Designing a minibinder for a Haloferax mediterranei protein

The target was a DUF7344 domain-containing protein from Haloferax mediterranei.

Target sequence: MRKAMELLNRLRDHLEQEREETASTPISTDDAYAVLANERRRRIIEYLVTNDTGDPIEVRAIVAHLVELGEDRNAAYASALQSHCPKLAESQLVEYDGRSKAVLVLPSLHRLYDAHDAFTGELG

Starting binder sequence: MEDLFAGLSPKERAELAIELAYIVEDEVNREDSLSPGEKYRLEFDARVYFGRLHRRYEREYERERAA

All structures and binding effects here are computed estimates, and none has been tested experimentally.

We began with R30F and F44I. In the binder's first helix, Arg30 had no steady contact, while Phe44, in its second helix, rested against the target's Pro56, Glu95, Asp97, Ala102 and Leu104. The variant was predicted to bind far less tightly than the starting design, and no reliable complex emerged. Isoleucine may have covered that broad patch less well than a flat ring, though R30F could also have contributed.

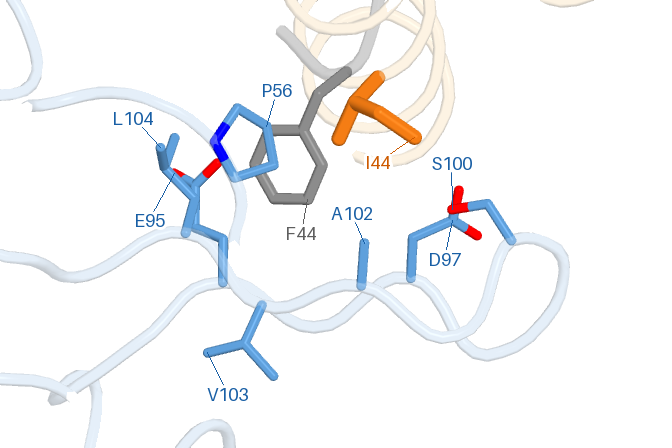
F44I near target Pro56, Glu95, Ala102 and Leu104, with the old side chain gray, the new one orange and target residues blue. These views use one predicted model apiece and draw its polar contacts as dashes; a bond that most other predictions lack is treated as absent in the text.

Next came E25K and R41K. Binder Glu25 formed a salt bridge with target Arg99, and binder Arg41 touched the target's Pro56 and Leu104 and hydrogen-bonded to its Gly54 backbone. Predicted binding was about unchanged. Lys25 lost the bridge, while Lys41 kept the hydrogen bond and Pro56, suggesting that the bridge was dispensable here. We kept the starting sequence as the working design.

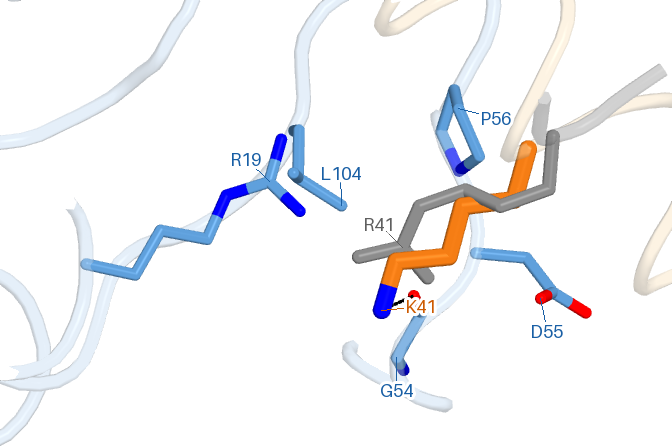
R41K beside target Arg19, Gly54, Pro56 and Leu104.

D45S and A46I changed neighbors in the second helix. Asp45 touched the target's Leu15 and paired with its Arg19, but lay near its negative Glu95; Ala46 only grazed target Leu11. As a result of the pair, computed affinity increased, and this became the working design. Ser45 hydrogen-bonded to Arg19, and Ile46 packed against Leu11. Less charge repulsion, fuller hydrophobic packing or both could explain the gain.

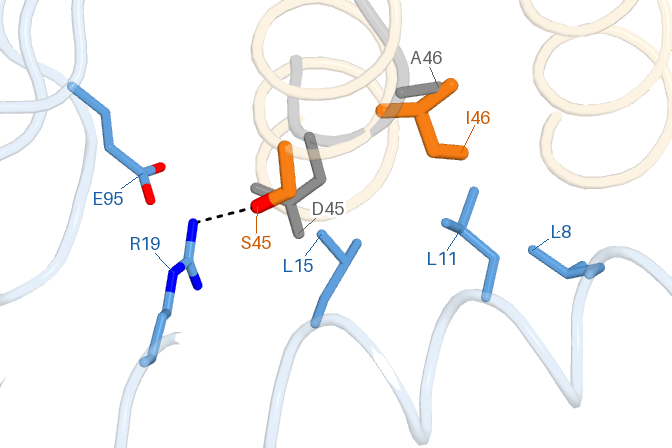
D45S and A46I with target Leu11, Leu15, Arg19 and Glu95.

E27L and F44K replaced the binder's Glu27, which lay against target Ala4, Met5 and Leu8, and the Phe44 ring on the target's strands. The modeled interaction suffered badly, with no dependable placement of the binder. A charged lysine probably suited the partly hydrophobic patch poorly, but its effect was not isolated.

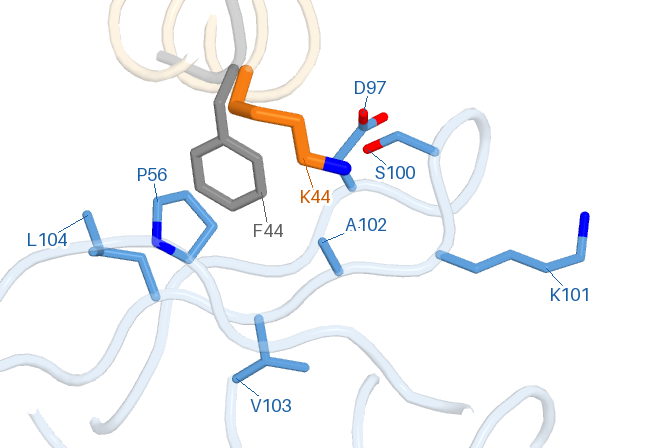
F44K, laid onto the earlier design's pose, near target Pro56, Asp97, Ala102 and Leu104.

M1F changed the binder's first residue, a loop methionine touching target Arg10 and Leu11. This variant was expected to bind less tightly than the working design. Phe1 also reached target His14, but binder Val24 lost target Leu7, so the ring may have disturbed nearby packing in this background.

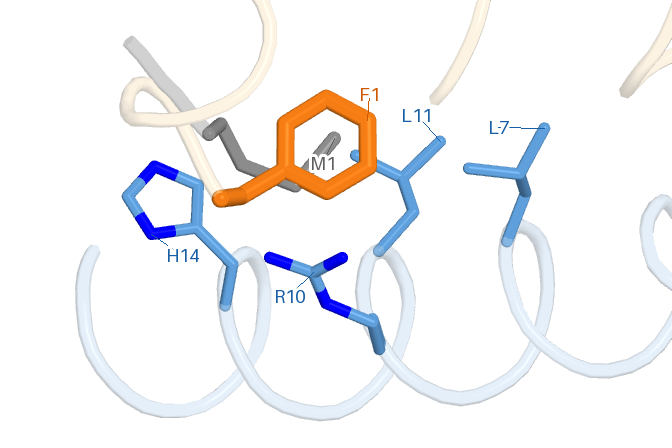
M1F beside target Leu7, Arg10, Leu11 and His14.

The next design combined M1F, A21L and F44W. Met1 and Phe44 had the contacts we just saw, and Ala21, in the first helix, had no steady partner. Predicted binding improved, and all three mutations were carried forward. Phe1 spanned target Leu7, Arg10, Leu11 and His14, while Leu21 brushed target Arg99. Trp44 covered the same patch as before and added a hydrogen bond to target Glu95. Since M1F alone had been unfavorable, the gain presumably depended on one or both companions.

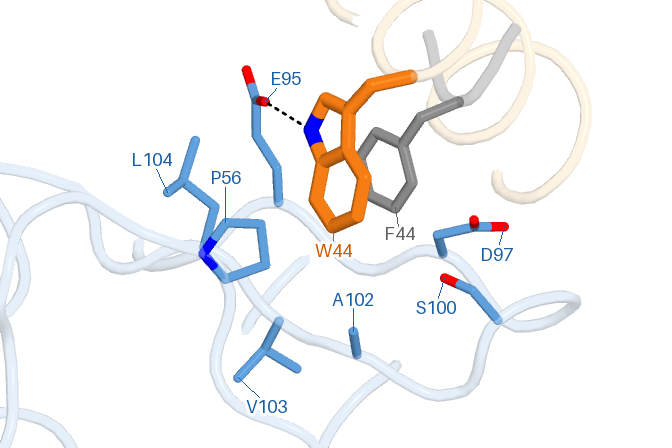
F44W among target Pro56, Glu95, Asp97, Ala102 and Leu104.

E43K reversed the charge of a second-helix residue with no steady target contact. As a result, computed affinity decreased. Lys43 found no partner either, and the contacts did not explain the loss.

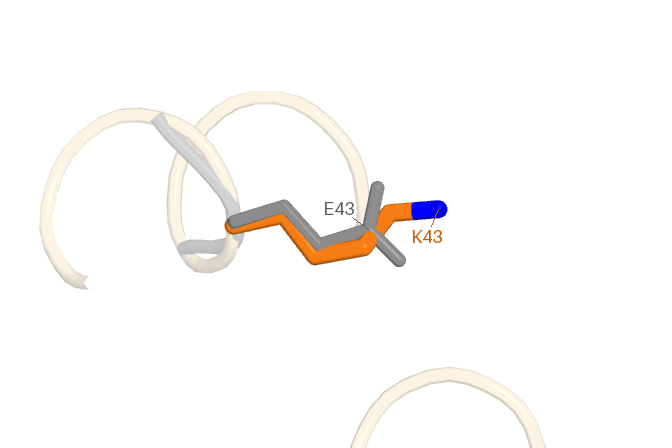
E43K, with no target residue close enough to be drawn.

Then came Y22W and Y49R. Binder Tyr22 scarcely reached target Arg99, whereas binder Tyr49 packed against target Leu11, His14 and Leu15 and hydrogen-bonded to the histidine. The predicted interaction suffered severely, and the binder had no trustworthy position. Putting a charge against two leucines seemed the likelier cause, though Trp22 could have mattered.

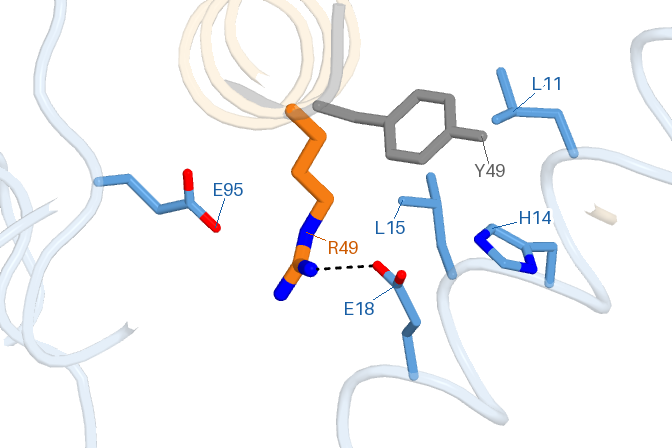
Y49R near target Leu11, His14, Leu15 and Glu18.

V48A and G51Q lay a turn apart on the second helix. Val48 touched target Glu95 and Asp97, and Gly51 had no steady contact. The variant was predicted to bind more tightly and became the working design. Ala48 retained Glu95, while Gln51 hydrogen-bonded to the target's Asp97 and Gly98 backbone. The smaller alanine may have made room for glutamine's amide to reach these polar partners.

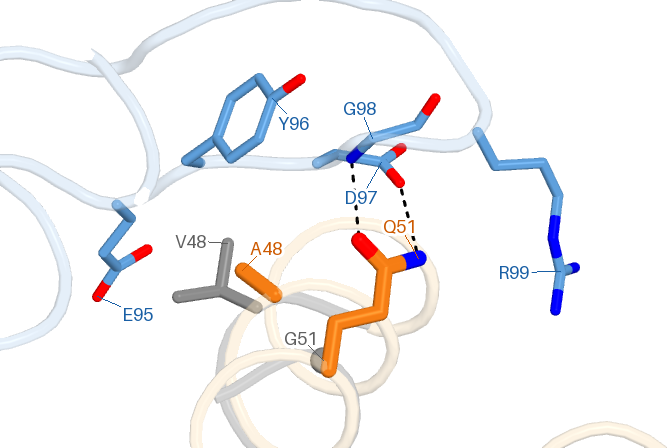
V48A and G51Q beside target Glu95, Asp97 and Gly98.

E27D, L34M and S45I followed. Binder Glu27 rested on target Ala4, Met5 and Leu8, the loop residue Leu34 skimmed target Arg12, and Ser45 hydrogen-bonded to target Arg19. Modeled binding deteriorated sharply. The shorter Asp27 reached only Ala4, Met34 had no steady contact, and Ile45 lost the hydrogen bond while barely meeting target Leu15 and Leu104. Both reach and polarity may have mattered.

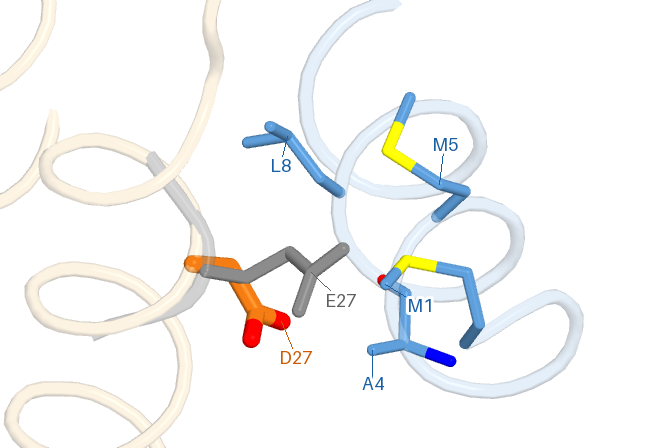
E27D near target Ala4, Met5 and Leu8.

We then tried E2D, Y49V and R59Y. The binder's Glu2 touched target His14, its Tyr49 lay on the target helix, and its Arg59 formed a salt bridge with target Glu90. With these mutations, predicted affinity fell steeply, leaving no reliable structure of the complex. Valine lacks tyrosine's reach and hydroxyl, and Tyr59 could not supply a positive charge, so either might have been costly.

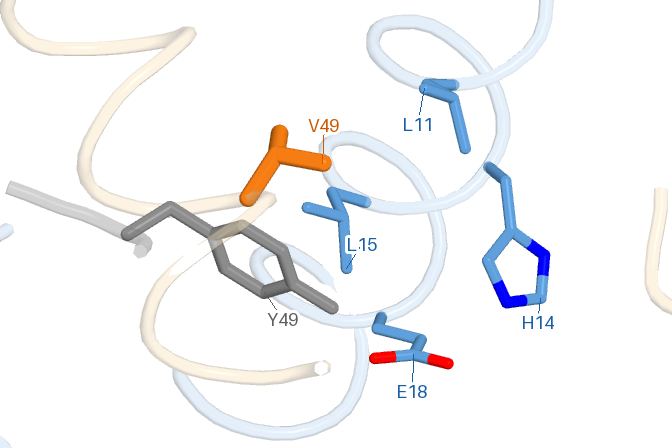
Y49V near target Leu11, His14 and Leu15.

In F1D, L4I and W44Y, the residues replaced were Phe1, spread over target Leu7, Arg10, Leu11 and His14; Leu4, at the fringe of that site; and Trp44, on the target's strands. The computed interaction suffered greatly, and the binding arrangement was uncertain. Tyrosine preserved a ring at 44, so a charge beside the target's leucines at position 1 was a plausible cause, though not an isolated one.

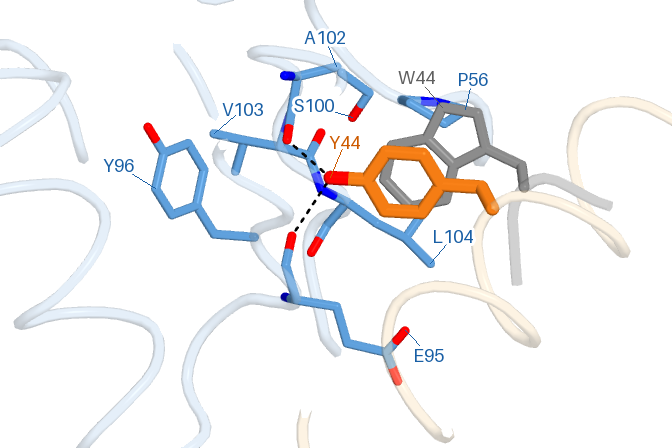
W44Y near target Pro56, Glu95, Tyr96 and Leu104.

D3A, E25R and Q51G changed three polar binder residues. Asp3 paired with target Arg10, Glu25 with target Arg99, and Gln51 with target Asp97 and Gly98. This variant was expected to bind far less tightly. Ala3 and Gly51 had no steady contacts, and Arg25 faced Arg99 with a like charge. Because a positive residue at 25 had been tolerated earlier, the losses at 3 and 51 seemed more suspect.

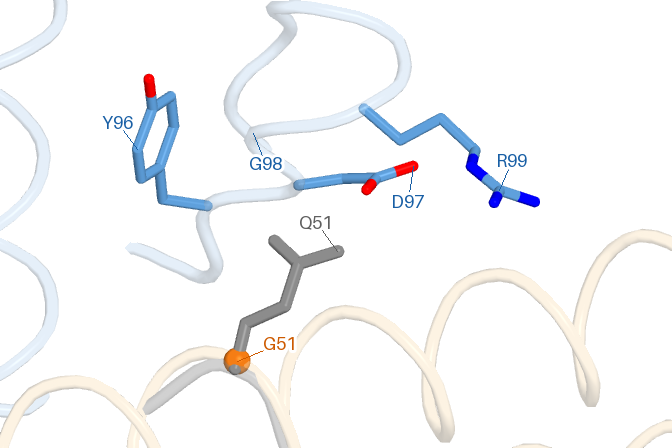
Q51G beside target Asp97, Gly98 and Arg99.

I46L and F50H altered two binder residues that both packed against target Leu11. Predicted binding deteriorated greatly, with no convincing complex. That leucine probably needed closely fitting nonpolar neighbors, and either the reshaped side chain or the more polar histidine could have spoiled the fit.

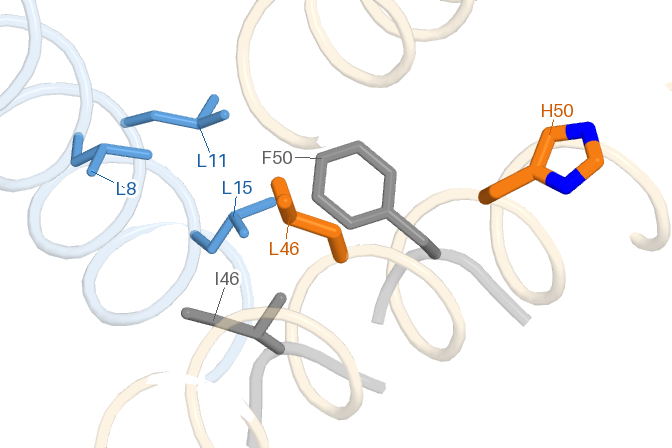
I46L and F50H near target Leu8, Leu11 and Leu15.

W44F restored the binder's original residue where tryptophan covered target Pro56, Glu95, Tyr96, Asp97 and Ala102 through Leu104. As a result, computed affinity increased, and we carried the mutation forward. Phe44 kept all of these except Tyr96. Binder Tyr40 regained target Pro56, and binder Arg41 regained its hydrogen bond to target Gly54, suggesting that the smaller ring let its neighbors settle closer.

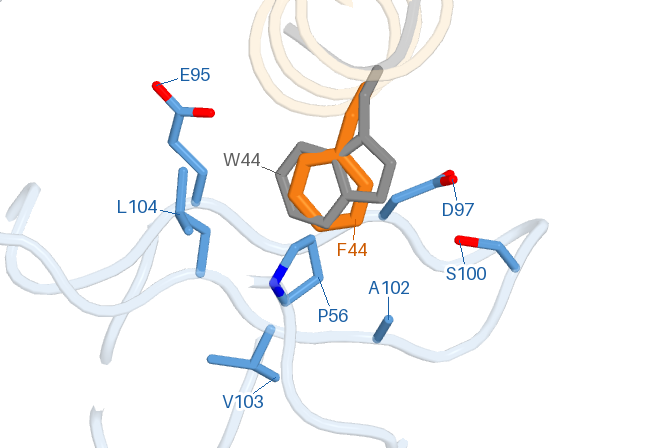
W44F among target Pro56, Glu95, Asp97, Ala102 and Leu104.

D3Y, F44L and Y49D replaced the binder's partner for target Arg10, its ring on the strands and its ring on target Leu11, His14 and Leu15. The modeled interaction suffered heavily, and the binder could not be placed reliably. Removing a salt bridge and both rings probably cost too much, though their shares could not be separated.

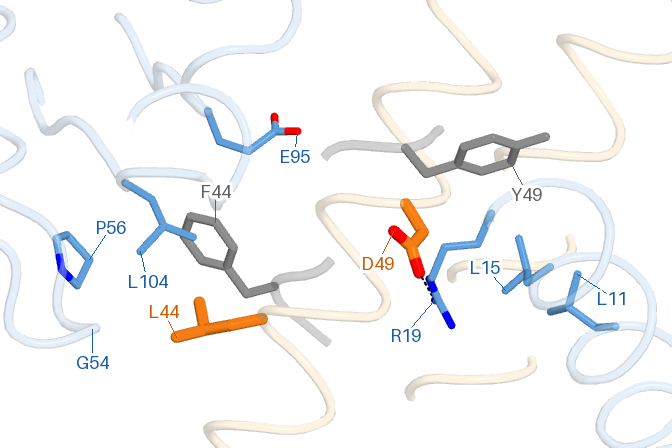
F44L and Y49D near target Leu11, Leu15, Pro56 and Leu104.

Another design combined D3Y, Q51F and R56H. Binder Asp3 and Arg56 formed salt bridges with target Arg10 and Glu90, respectively, and Gln51 hydrogen-bonded to target Asp97 and Gly98. The variant was predicted to bind far less tightly. Tyr3 merely leaned on Arg10, Phe51 lay against target Arg99, and His56 hardly reached Glu90. Added packing apparently did not make up for the lost polar bonds.

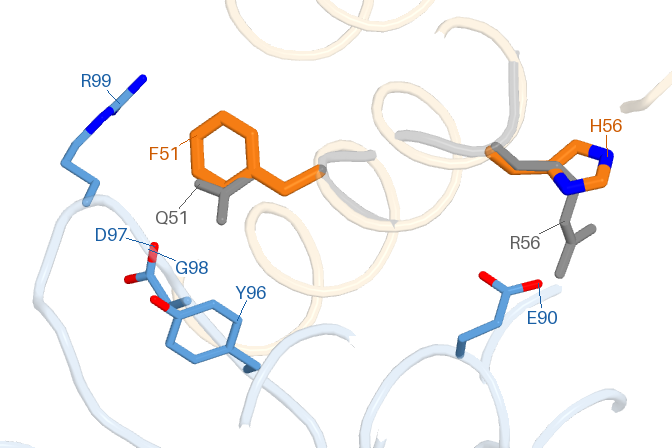
Q51F and R56H near target Glu90, Asp97, Gly98 and Arg99.

The best design overall was the one produced by W44F. It carried M1F, A21L, D45S, A46I, V48A and G51Q, and was predicted to bind far better than the start.

Final binder sequence: FEDLFAGLSPKERAELAIELLYIVEDEVNREDSLSPGEKYRLEFSIRAYFQRLHRRYEREYERERAA

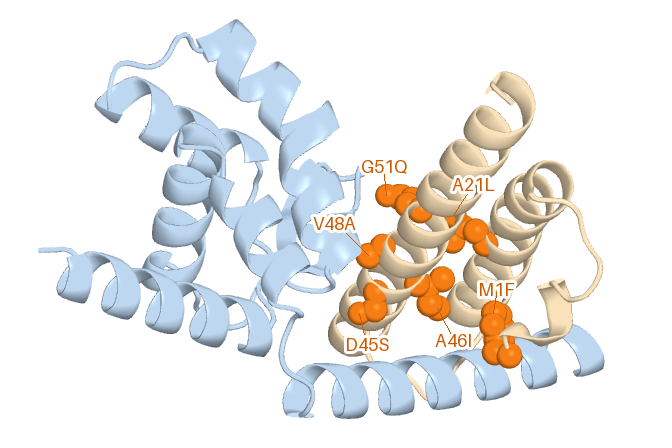
The final complex, with the target pale blue, the binder pale orange and side chains that differ from the start shown as orange spheres.

So what did this target want? The predictions favored nonpolar cover for its helical Leu7, Leu8, Leu11 and Leu15, supplied by the binder's Val24, Val28, Ile46, Tyr49 and Phe50, with Tyr49 also hydrogen-bonding to target His14. Phe1 joined this group, but was accepted only alongside other mutations. On the target's strands, the predictions preferred phenylalanine at binder position 44 over tryptophan.

Around those patches, they favored a small polar Ser45 facing target Arg19, a small Ala48, and Gln51 reaching target Asp97 and Gly98. The best design also kept the longer glutamate at 27, Asp3 opposite target Arg10, and Arg56 and Arg59 opposite target Glu90.

The predictions argued against losing the rings at 44 or 49, placing charges against the target's leucines, trading polar bonds for hydrophobic bulk, and putting lysine at 43. Apart from that last point, these warnings came from combined mutations, so the role of each position remained an inference.